# Mutating a nanobody against ribosomal protein L18

The target is 50S ribosomal protein L18 from Mesangiospermae.

Target sequence: MATGTSHLLRLLLSCRKITAQVTTSTTNTIIAMASSSEQEFAKLCKAKLNRVPRRRNLWDSKIAYRVGEKLGDRLNEVGVCKVEIDVEEEVNRPVHYRKMVKPLFESVEFKGITVIGAEKLDF

Starting nanobody: QLQLVESGGGLVQAGGSLRLSCTASGSIYDAGWFRQGPGKEREFVAYISWSGTTIYYADSVKGRFTISRDNAKNTLYLQMNSLKSEDTAVYYCAAPDSSESGKPVWGKGTRVTVSS

Backbone model:
């Protein structure tokens, strides 16, 4: 039957990485995830650290976009076409973080995944 | 800034075919087609990676629509076969903007009307 069950997309942010996790709404089981700490991003992160040491632990919006691309691919692989965000959690982030994570949501949507609640994020 | 222009929309009878084109002012990376039907929100139609090796379709169009690209011409295509009245919509192409981190650039759209 149609997969109307919500899957929750949650972002875990730290100074050093951005991680996106999708869990089932009922069991909190991770069904897909992507993180800037994965090996495929290591070359990009190393280049950034080598250029400006004072920014060695920061990801940026470009990395967030790439994380969303990978998550979108993984969601397609498991057959999930809709995920939901906690709008209250996202709108309570500082403005610069909200701008930095927006590309992640956009890349997920570009891969054909509906991000329920993203339309309520006004930057 | 990257600019995208769709063409090829028009009026077509159910069961017919139509081919949409999207010409970009510069190189495009990944790209996709979206559509907005009367009274509906914009919805995903198809995605294609730069290399053409990764392609996704919305379930409602699988088997009927084919996305393709010609990187030498900076052009994206959508071949639409076995058209249904439900396919009536304004069709938009979209691509990530290399100058804006993660934000897609959208065309102005081309209208497709499928009559019975």
């Amino acid at each position: 039957m149609a997969t109307g069950t919500s899957h929750l997309l949650r972002l875990l942010l730290s100074c050093r990485k951005i991680t996106a996790q999708v869990t089932t709404s009922t069991t909190n089981t991770i069904i897909a995830m992507a993180s800037s700490s994965e090996q495929e991003f290591a070359k990009l992160c190393k280049a950034k650290l080598n250029r400006v040491p004072r920014r060695r632990n920061l990801w940026d919006s470009k990395i967030a976009y790439r994380v969303g691309e990978k998550l979108g691919d993984r969601l397609n692989e498991v057959g999930v076409c809709k995920v939901e965000i906690d709008v209250e959690e996202e709108v309570n982030r500082p403005v610069h973080y909200r701008k930095m994570v927006k590309p992640l949501f956009e890349s997920v949507e570009f891969k054909g995944i509906t991000v329920i609640g993203a339309e309520k994020l006004d930057f | 800034q990257l600019q995208l222009v769709e063409s090829g929309g028009g009026l077509v009878q159910a069961g017919g075919s139509l081919r949409l084109s999207c010409t970009a002012s510069g190189s495009i990376y990944d790209a996709g087609w979206f559509r907005q039907g009367p009274g509906k929100e914009r919805e995903f139609v198809a995605y294609i990676s730069w290399s053409g090796t990764t392609i996704y379709y919305a379930d409602s169009v699988k088997g009927r629509f084919t996305i393709s690209r010609d990187n030498a011409k900076n052009t994206l295509y959508l071949q639409m076969n076995s058209l249904k009245s439900e396919d009536t919509a304004v069709y938009y192409c979209a691509a990530p903007d290399s100058s804006e981190s993660g934000k897609p650039v959208w065309g102005k759209g081309t209208r497709v009307t499928v009559s019975s």

All structures and binding outcomes here are computed predictions, not measurements.

## Candidate 1

Do Y to V at position 47, A to F at 95 and S to Q at 101 affect binding? Binder Y47 rests against target F110 and hydrogen-bonds to K111; binder A95 grazes target F110; binder S101 hydrogen-bonds to target S61 and K62.

Prediction: They seem to: binding weakens, and the starting design remains the incumbent. No reliable pose emerges, possibly because hydrogen bonds are lost.

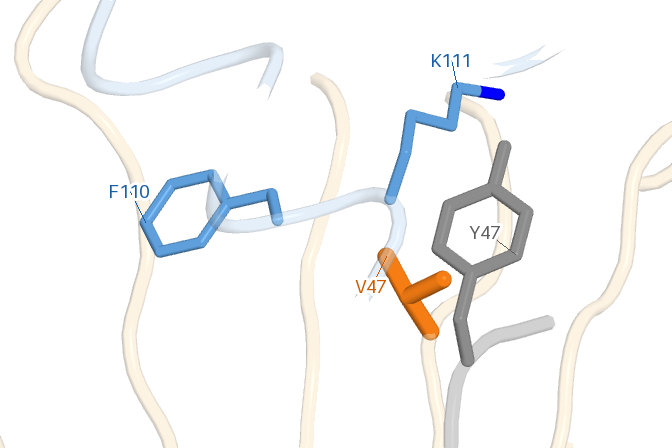
Y to V at position 47 beside target F110 and K111, with the old side chain gray, the new orange and the target blue. The close-ups each come from a single predicted structure, whose polar contacts are dashed; the text follows the consensus of the predictions, so the two can differ.

## Candidate 2

Does the binder retain less affinity with A to Y at position 31, Y to L at 47 and K to R at 103? Y47 engages target F110 and K111, while the other two brush target F110 and E106.

Prediction: Yes, it retains less, with no convincing placement. Leucine may be a poor substitute for tyrosine's ring and hydroxyl.

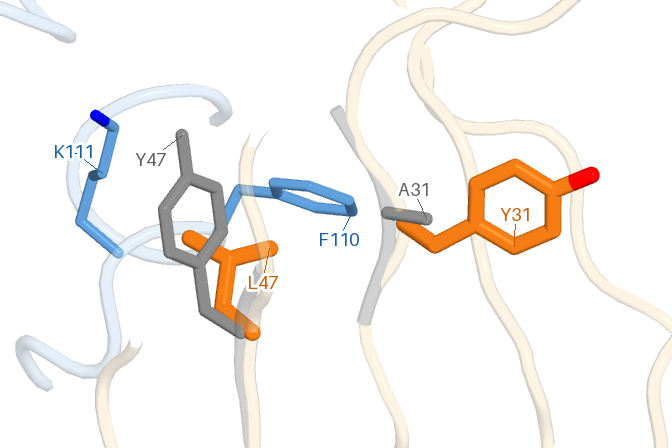
Y to L at position 47 and A to Y at 31, overlaid near target F110 and K111.

## Candidate 3

Is combining P to E at position 96, G to V at 102 and K to G at 103 harmful or helpful? P96 lies against target Y65 and F110; the others skim target E106.

Prediction: Helpful, apparently, making this the incumbent. Binder E96 hydrogen-bonds to target Y65, while binder V102 meets target K62 and binder E100 forms a salt bridge with it. These gains may outweigh repulsion between E96 and target E69.

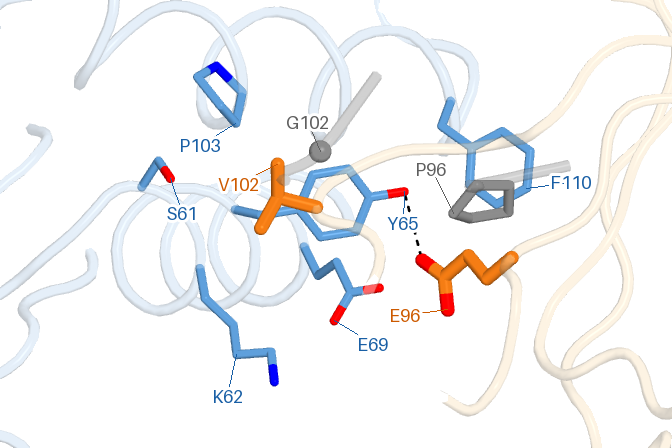
P to E at position 96 and G to V at 102, near target K62 and Y65.

## Candidate 4

Do D to N at position 30, S to Y at 99 and E to D at 100 make a better binder? D30 sits near like-charged target E69, S99 lacks a steady partner, and E100 pairs with target K62.

Prediction: Yes, far better, and it becomes the incumbent. Neutral N30 probably relieves repulsion, Y99 gains a backbone hydrogen bond to target R66, and D100 keeps the salt bridge.

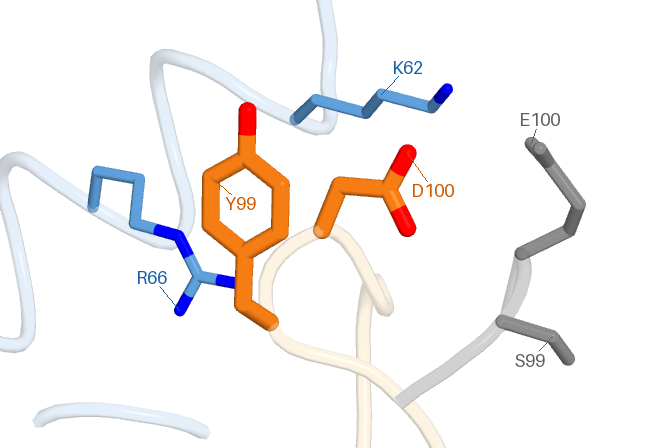
E to D at position 100 and S to Y at 99, near target K62 and R66.

## Candidate 5

Does binding change with E to D at position 96, D to Y at 100 and V to F at 102? E96 contacts target Y65 and F110; the others engage target K62.

Prediction: It seems to weaken, so the incumbent stays. D96 and F102 preserve their predecessors' contacts, but position 100's salt bridge and binder Y99's backbone bond disappear, plausibly explaining the decline.

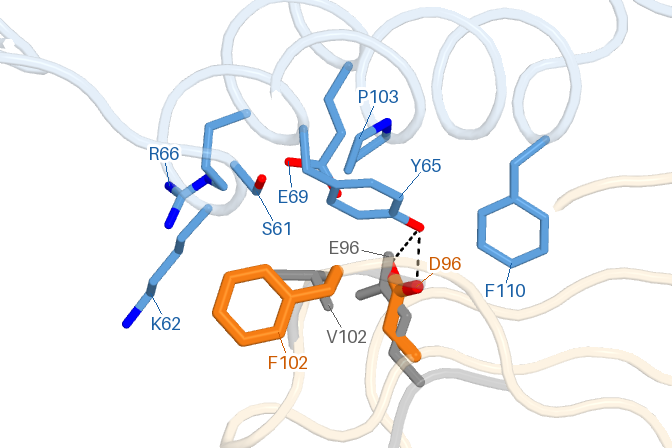
E to D at position 96 and V to F at 102, near target K62 and Y65.

## Candidate 6

Is affinity lower with S to T at position 101, V to P at 102 and G to S at 103? Respectively, these residues make a backbone hydrogen bond to target R66, meet target K62 and graze target Y65.

Prediction: Yes, it is lower, and the incumbent stands. P102 packs more broadly and S103 hydrogen-bonds to target E106, but T101 loses the backbone bond. Proline may constrain the loop unfavorably.

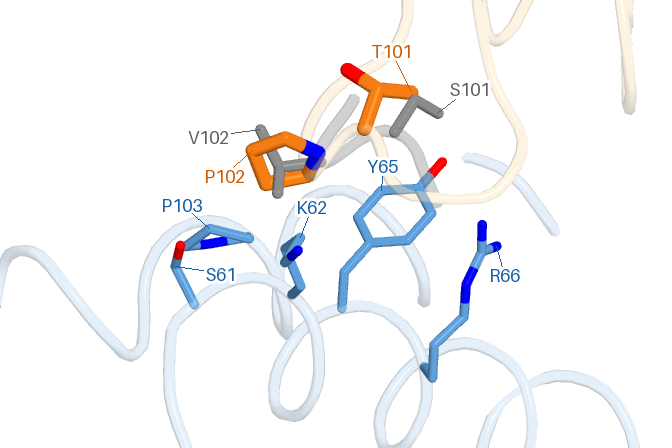
V to P at position 102 and S to T at 101, near target K62 and R66.

## Candidate 7

Do N to D at position 30, V to I at 102 and G to S at 103 harm or help? N30 brushes target E69 and F110, V102 meets target K62, and G103 skims target Y65.

Prediction: They apparently do great harm and are dropped. No dependable pose forms; renewed repulsion from target E69 may contribute.

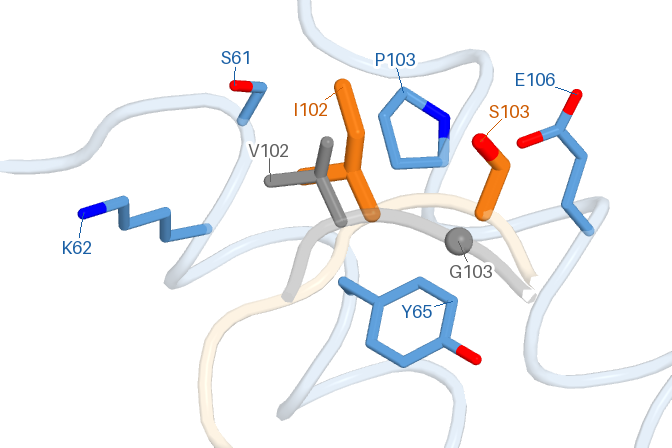
V to I at position 102 and G to S at 103, overlaid near target K62 and Y65.

## Candidate 8

Is the binder better with A to S at position 94, E to M at 96 and Y to W at 99? A94 grazes target F110, while E96 and Y99 hydrogen-bond to target Y65 and R66, respectively.

Prediction: No, it is worse than the incumbent. S94 settles against target F110 and W99 keeps the backbone bond, but methionine loses the bond to target Y65, a likely cost.

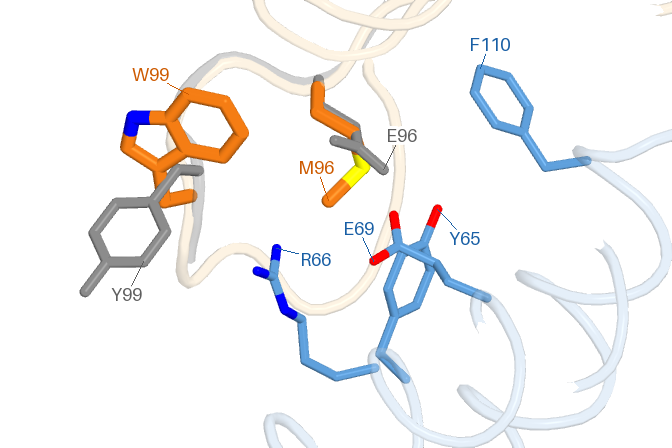
E to M at position 96 and Y to W at 99, near target Y65 and R66.

## Candidate 9

Do W to S at position 50, D to E at 97 and G to K at 103 affect binding? Only G103 has even a light contact, with target Y65.

Prediction: They seem to: binding improves, giving a new incumbent. The new residues scarcely reach the target, so the effect may be indirect. Binder N30 now hydrogen-bonds to target E69. Target R66 gains a salt bridge with binder E96 and packing with binder Y99, which loses its backbone bond.

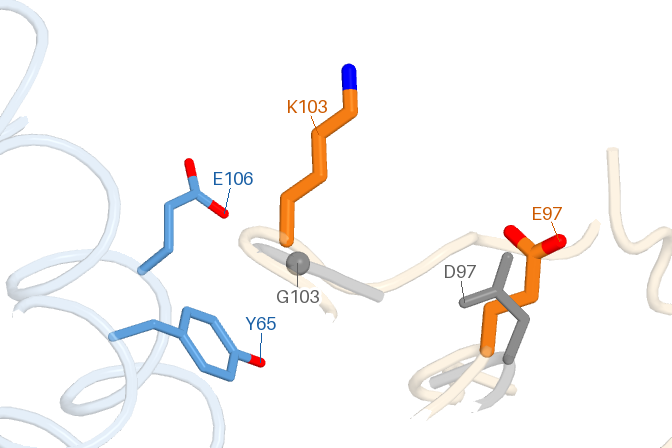
G to K at position 103 and D to E at 97, with target Y65 and E106.

## Candidate 10

Does less affinity remain after A to K at position 31, Y to D at 47 and D to E at 100? A31 brushes target F110, Y47 engages target F110 and K111, and D100 rests against target K62.

Prediction: Yes, far less than the incumbent's, with no trustworthy pose. Charged side chains probably suit the target's nonpolar F110 poorly.

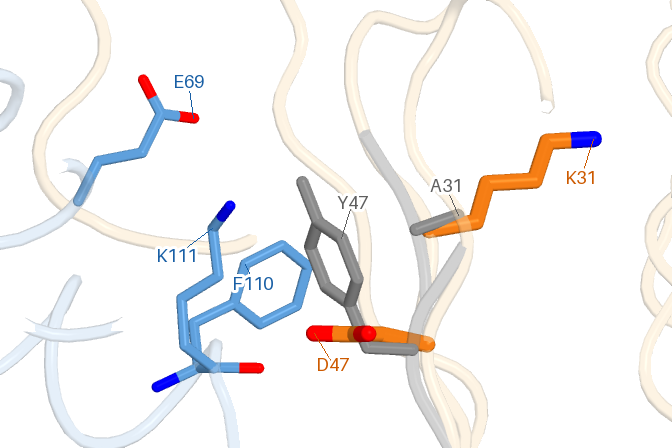
Y to D at position 47 and A to K at 31, overlaid near target F110 and K111.

## Candidate 11

Are Y to F at position 56, Y to F at 99 and S to G at 101 harmful or helpful? Y56 hydrogen-bonds to target D73, Y99 leans on target R66, and S101 skims target Y65 and R66.

Prediction: Very harmful, apparently; the incumbent stays. F56 still lies against target N76 and K111 but cannot bond to D73. The missing hydroxyl is a likely cause, though this mutation is not isolated.

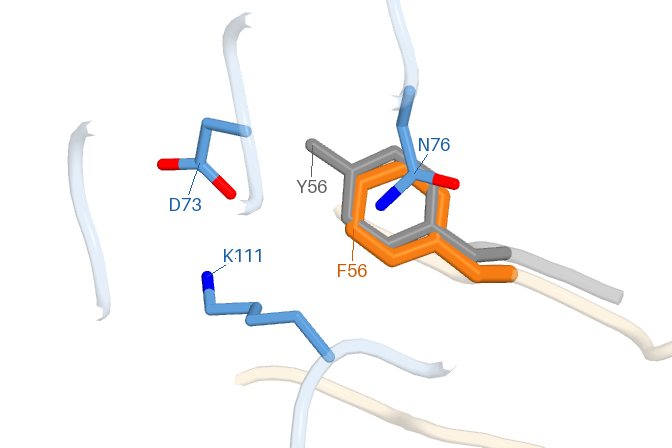
Y to F at position 56, near target D73, N76 and K111.

## Candidate 12

Do Y to Q at position 29, N to L at 30 and Y to W at 99 beat the incumbent? N30 hydrogen-bonds to target E69; both tyrosines touch target R66, Y29 only lightly.

Prediction: No, this binder is worse. L30 trades its hydrogen bond for packing against target F110 and K111, perhaps disturbing binder Y47 and Y56, which lose their original hydrogen bonds.

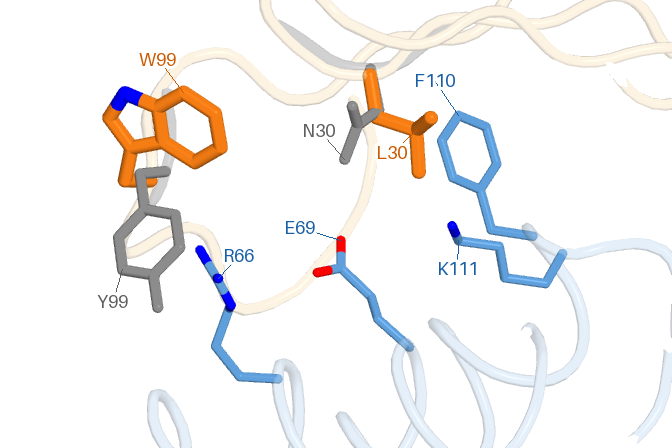
N to L at position 30 and Y to W at 99, near target R66, E69 and F110.

## Candidate 13

Is binding affected by N to Y at position 30, E to D at 96 and V to Q at 102? N30 bonds to target E69 and E96 to target Y65 and R66; V102 nestles against target S61, K62 and P103.

Prediction: It seems to weaken sharply, and the incumbent holds. Without a credible pose, the cause is unclear.

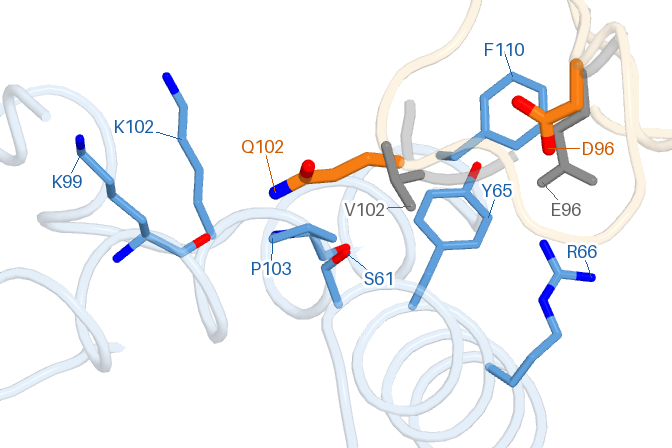
V to Q at position 102 and E to D at 96, overlaid near target Y65 and R66.

## Candidate 14

Does affinity fall with Y to D at position 47, E to F at 96 and P to I at 104? All three original residues touch target F110.

Prediction: Yes, far below the incumbent's, and placement is uncertain. Replacing so much of the surface around target F110 probably spoils the fit.

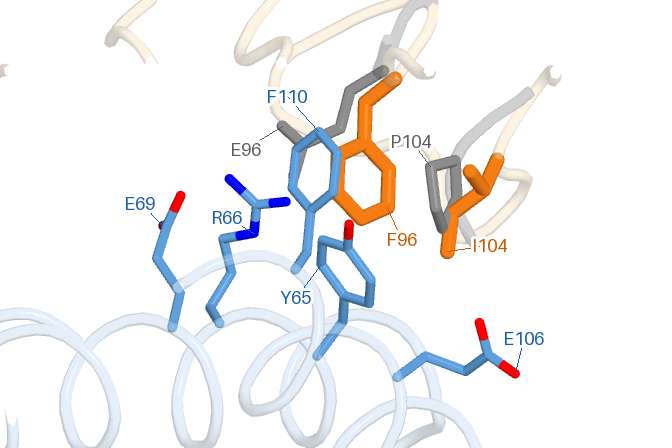
E to F at position 96 and P to I at 104, overlaid near target Y65 and F110.

## Candidate 15

Do Y to D at position 29, Y to W at 47 and Y to H at 56 hurt or help? Y29 grazes target R66; Y47 and Y56 hydrogen-bond to target K111 and D73, respectively.

Prediction: They apparently hurt badly and are discarded. W47 keeps its packing, but H56 makes only glancing contact. Both hydrogen bonds vanish, suggesting that aromatic rings alone are insufficient.

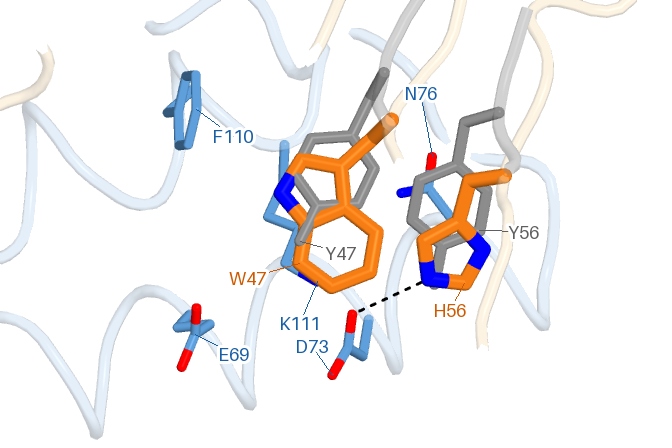
Y to H at position 56 and Y to W at 47, near target D73 and K111.

## Candidate 16

Is binding better with N to D at position 30, K to S at 103 and P to L at 104? N30 bonds to target E69, K103 brushes target Y65 and E106, and P104 meets target F110.

Prediction: No, far worse, so the incumbent remains. L104 preserves the packing, but D30 replaces a hydrogen bond with like-charge repulsion, the likeliest cause.

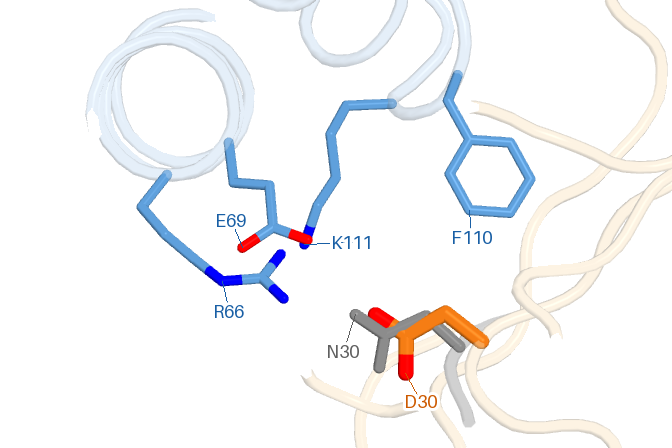
N to D at position 30, near target E69 and F110.

## What does this target want?

Candidate 9, which carries forward candidates 3 and 4 but restores lysine at position 103, is best overall and predicted to bind far better than the start.

Final sequence: QLQLVESGGGLVQAGGSLRLSCTASGSIYNAGWFRQGPGKEREFVAYISSSGTTIYYADSVKGRFTISRDNAKNTLYLQMNSLKSEDTAVYYCAAEESYDSVKPVWGKGTRVTVSS

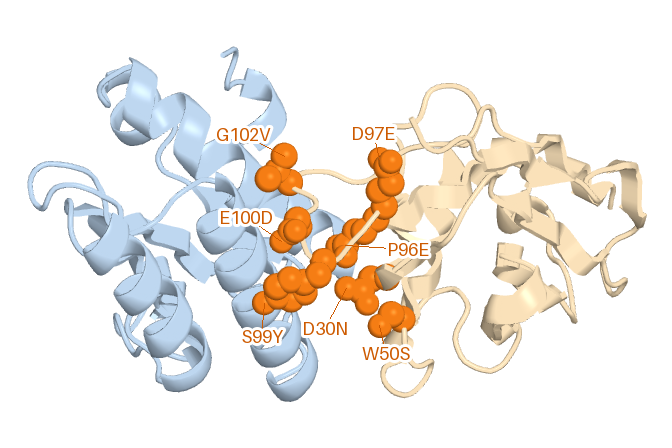
The final complex, with the target pale blue, the binder pale orange and side chains differing from the start as orange spheres.

Because mutations come in groups, individual preferences are inferences. Around target F110 and K111, the predictions favor an aromatic and nonpolar surface, supplied by binder F34, F44, Y47, Y56 and P104. Tyrosine suits positions 47 and 56, adding hydrogen bonds to target K111 and D73.

Along the target helix from S61 to E69, they favor neutral, polar asparagine at binder position 30, glutamate at 96 to reach target Y65 and R66, and tyrosine at 99. Beside target K62, they favor an acid at 100 and compact valine at 102.

They disfavor an acid or bulky residue at 30, a shorter or nonpolar side chain at 96, and every tested replacement of Y47 or Y56.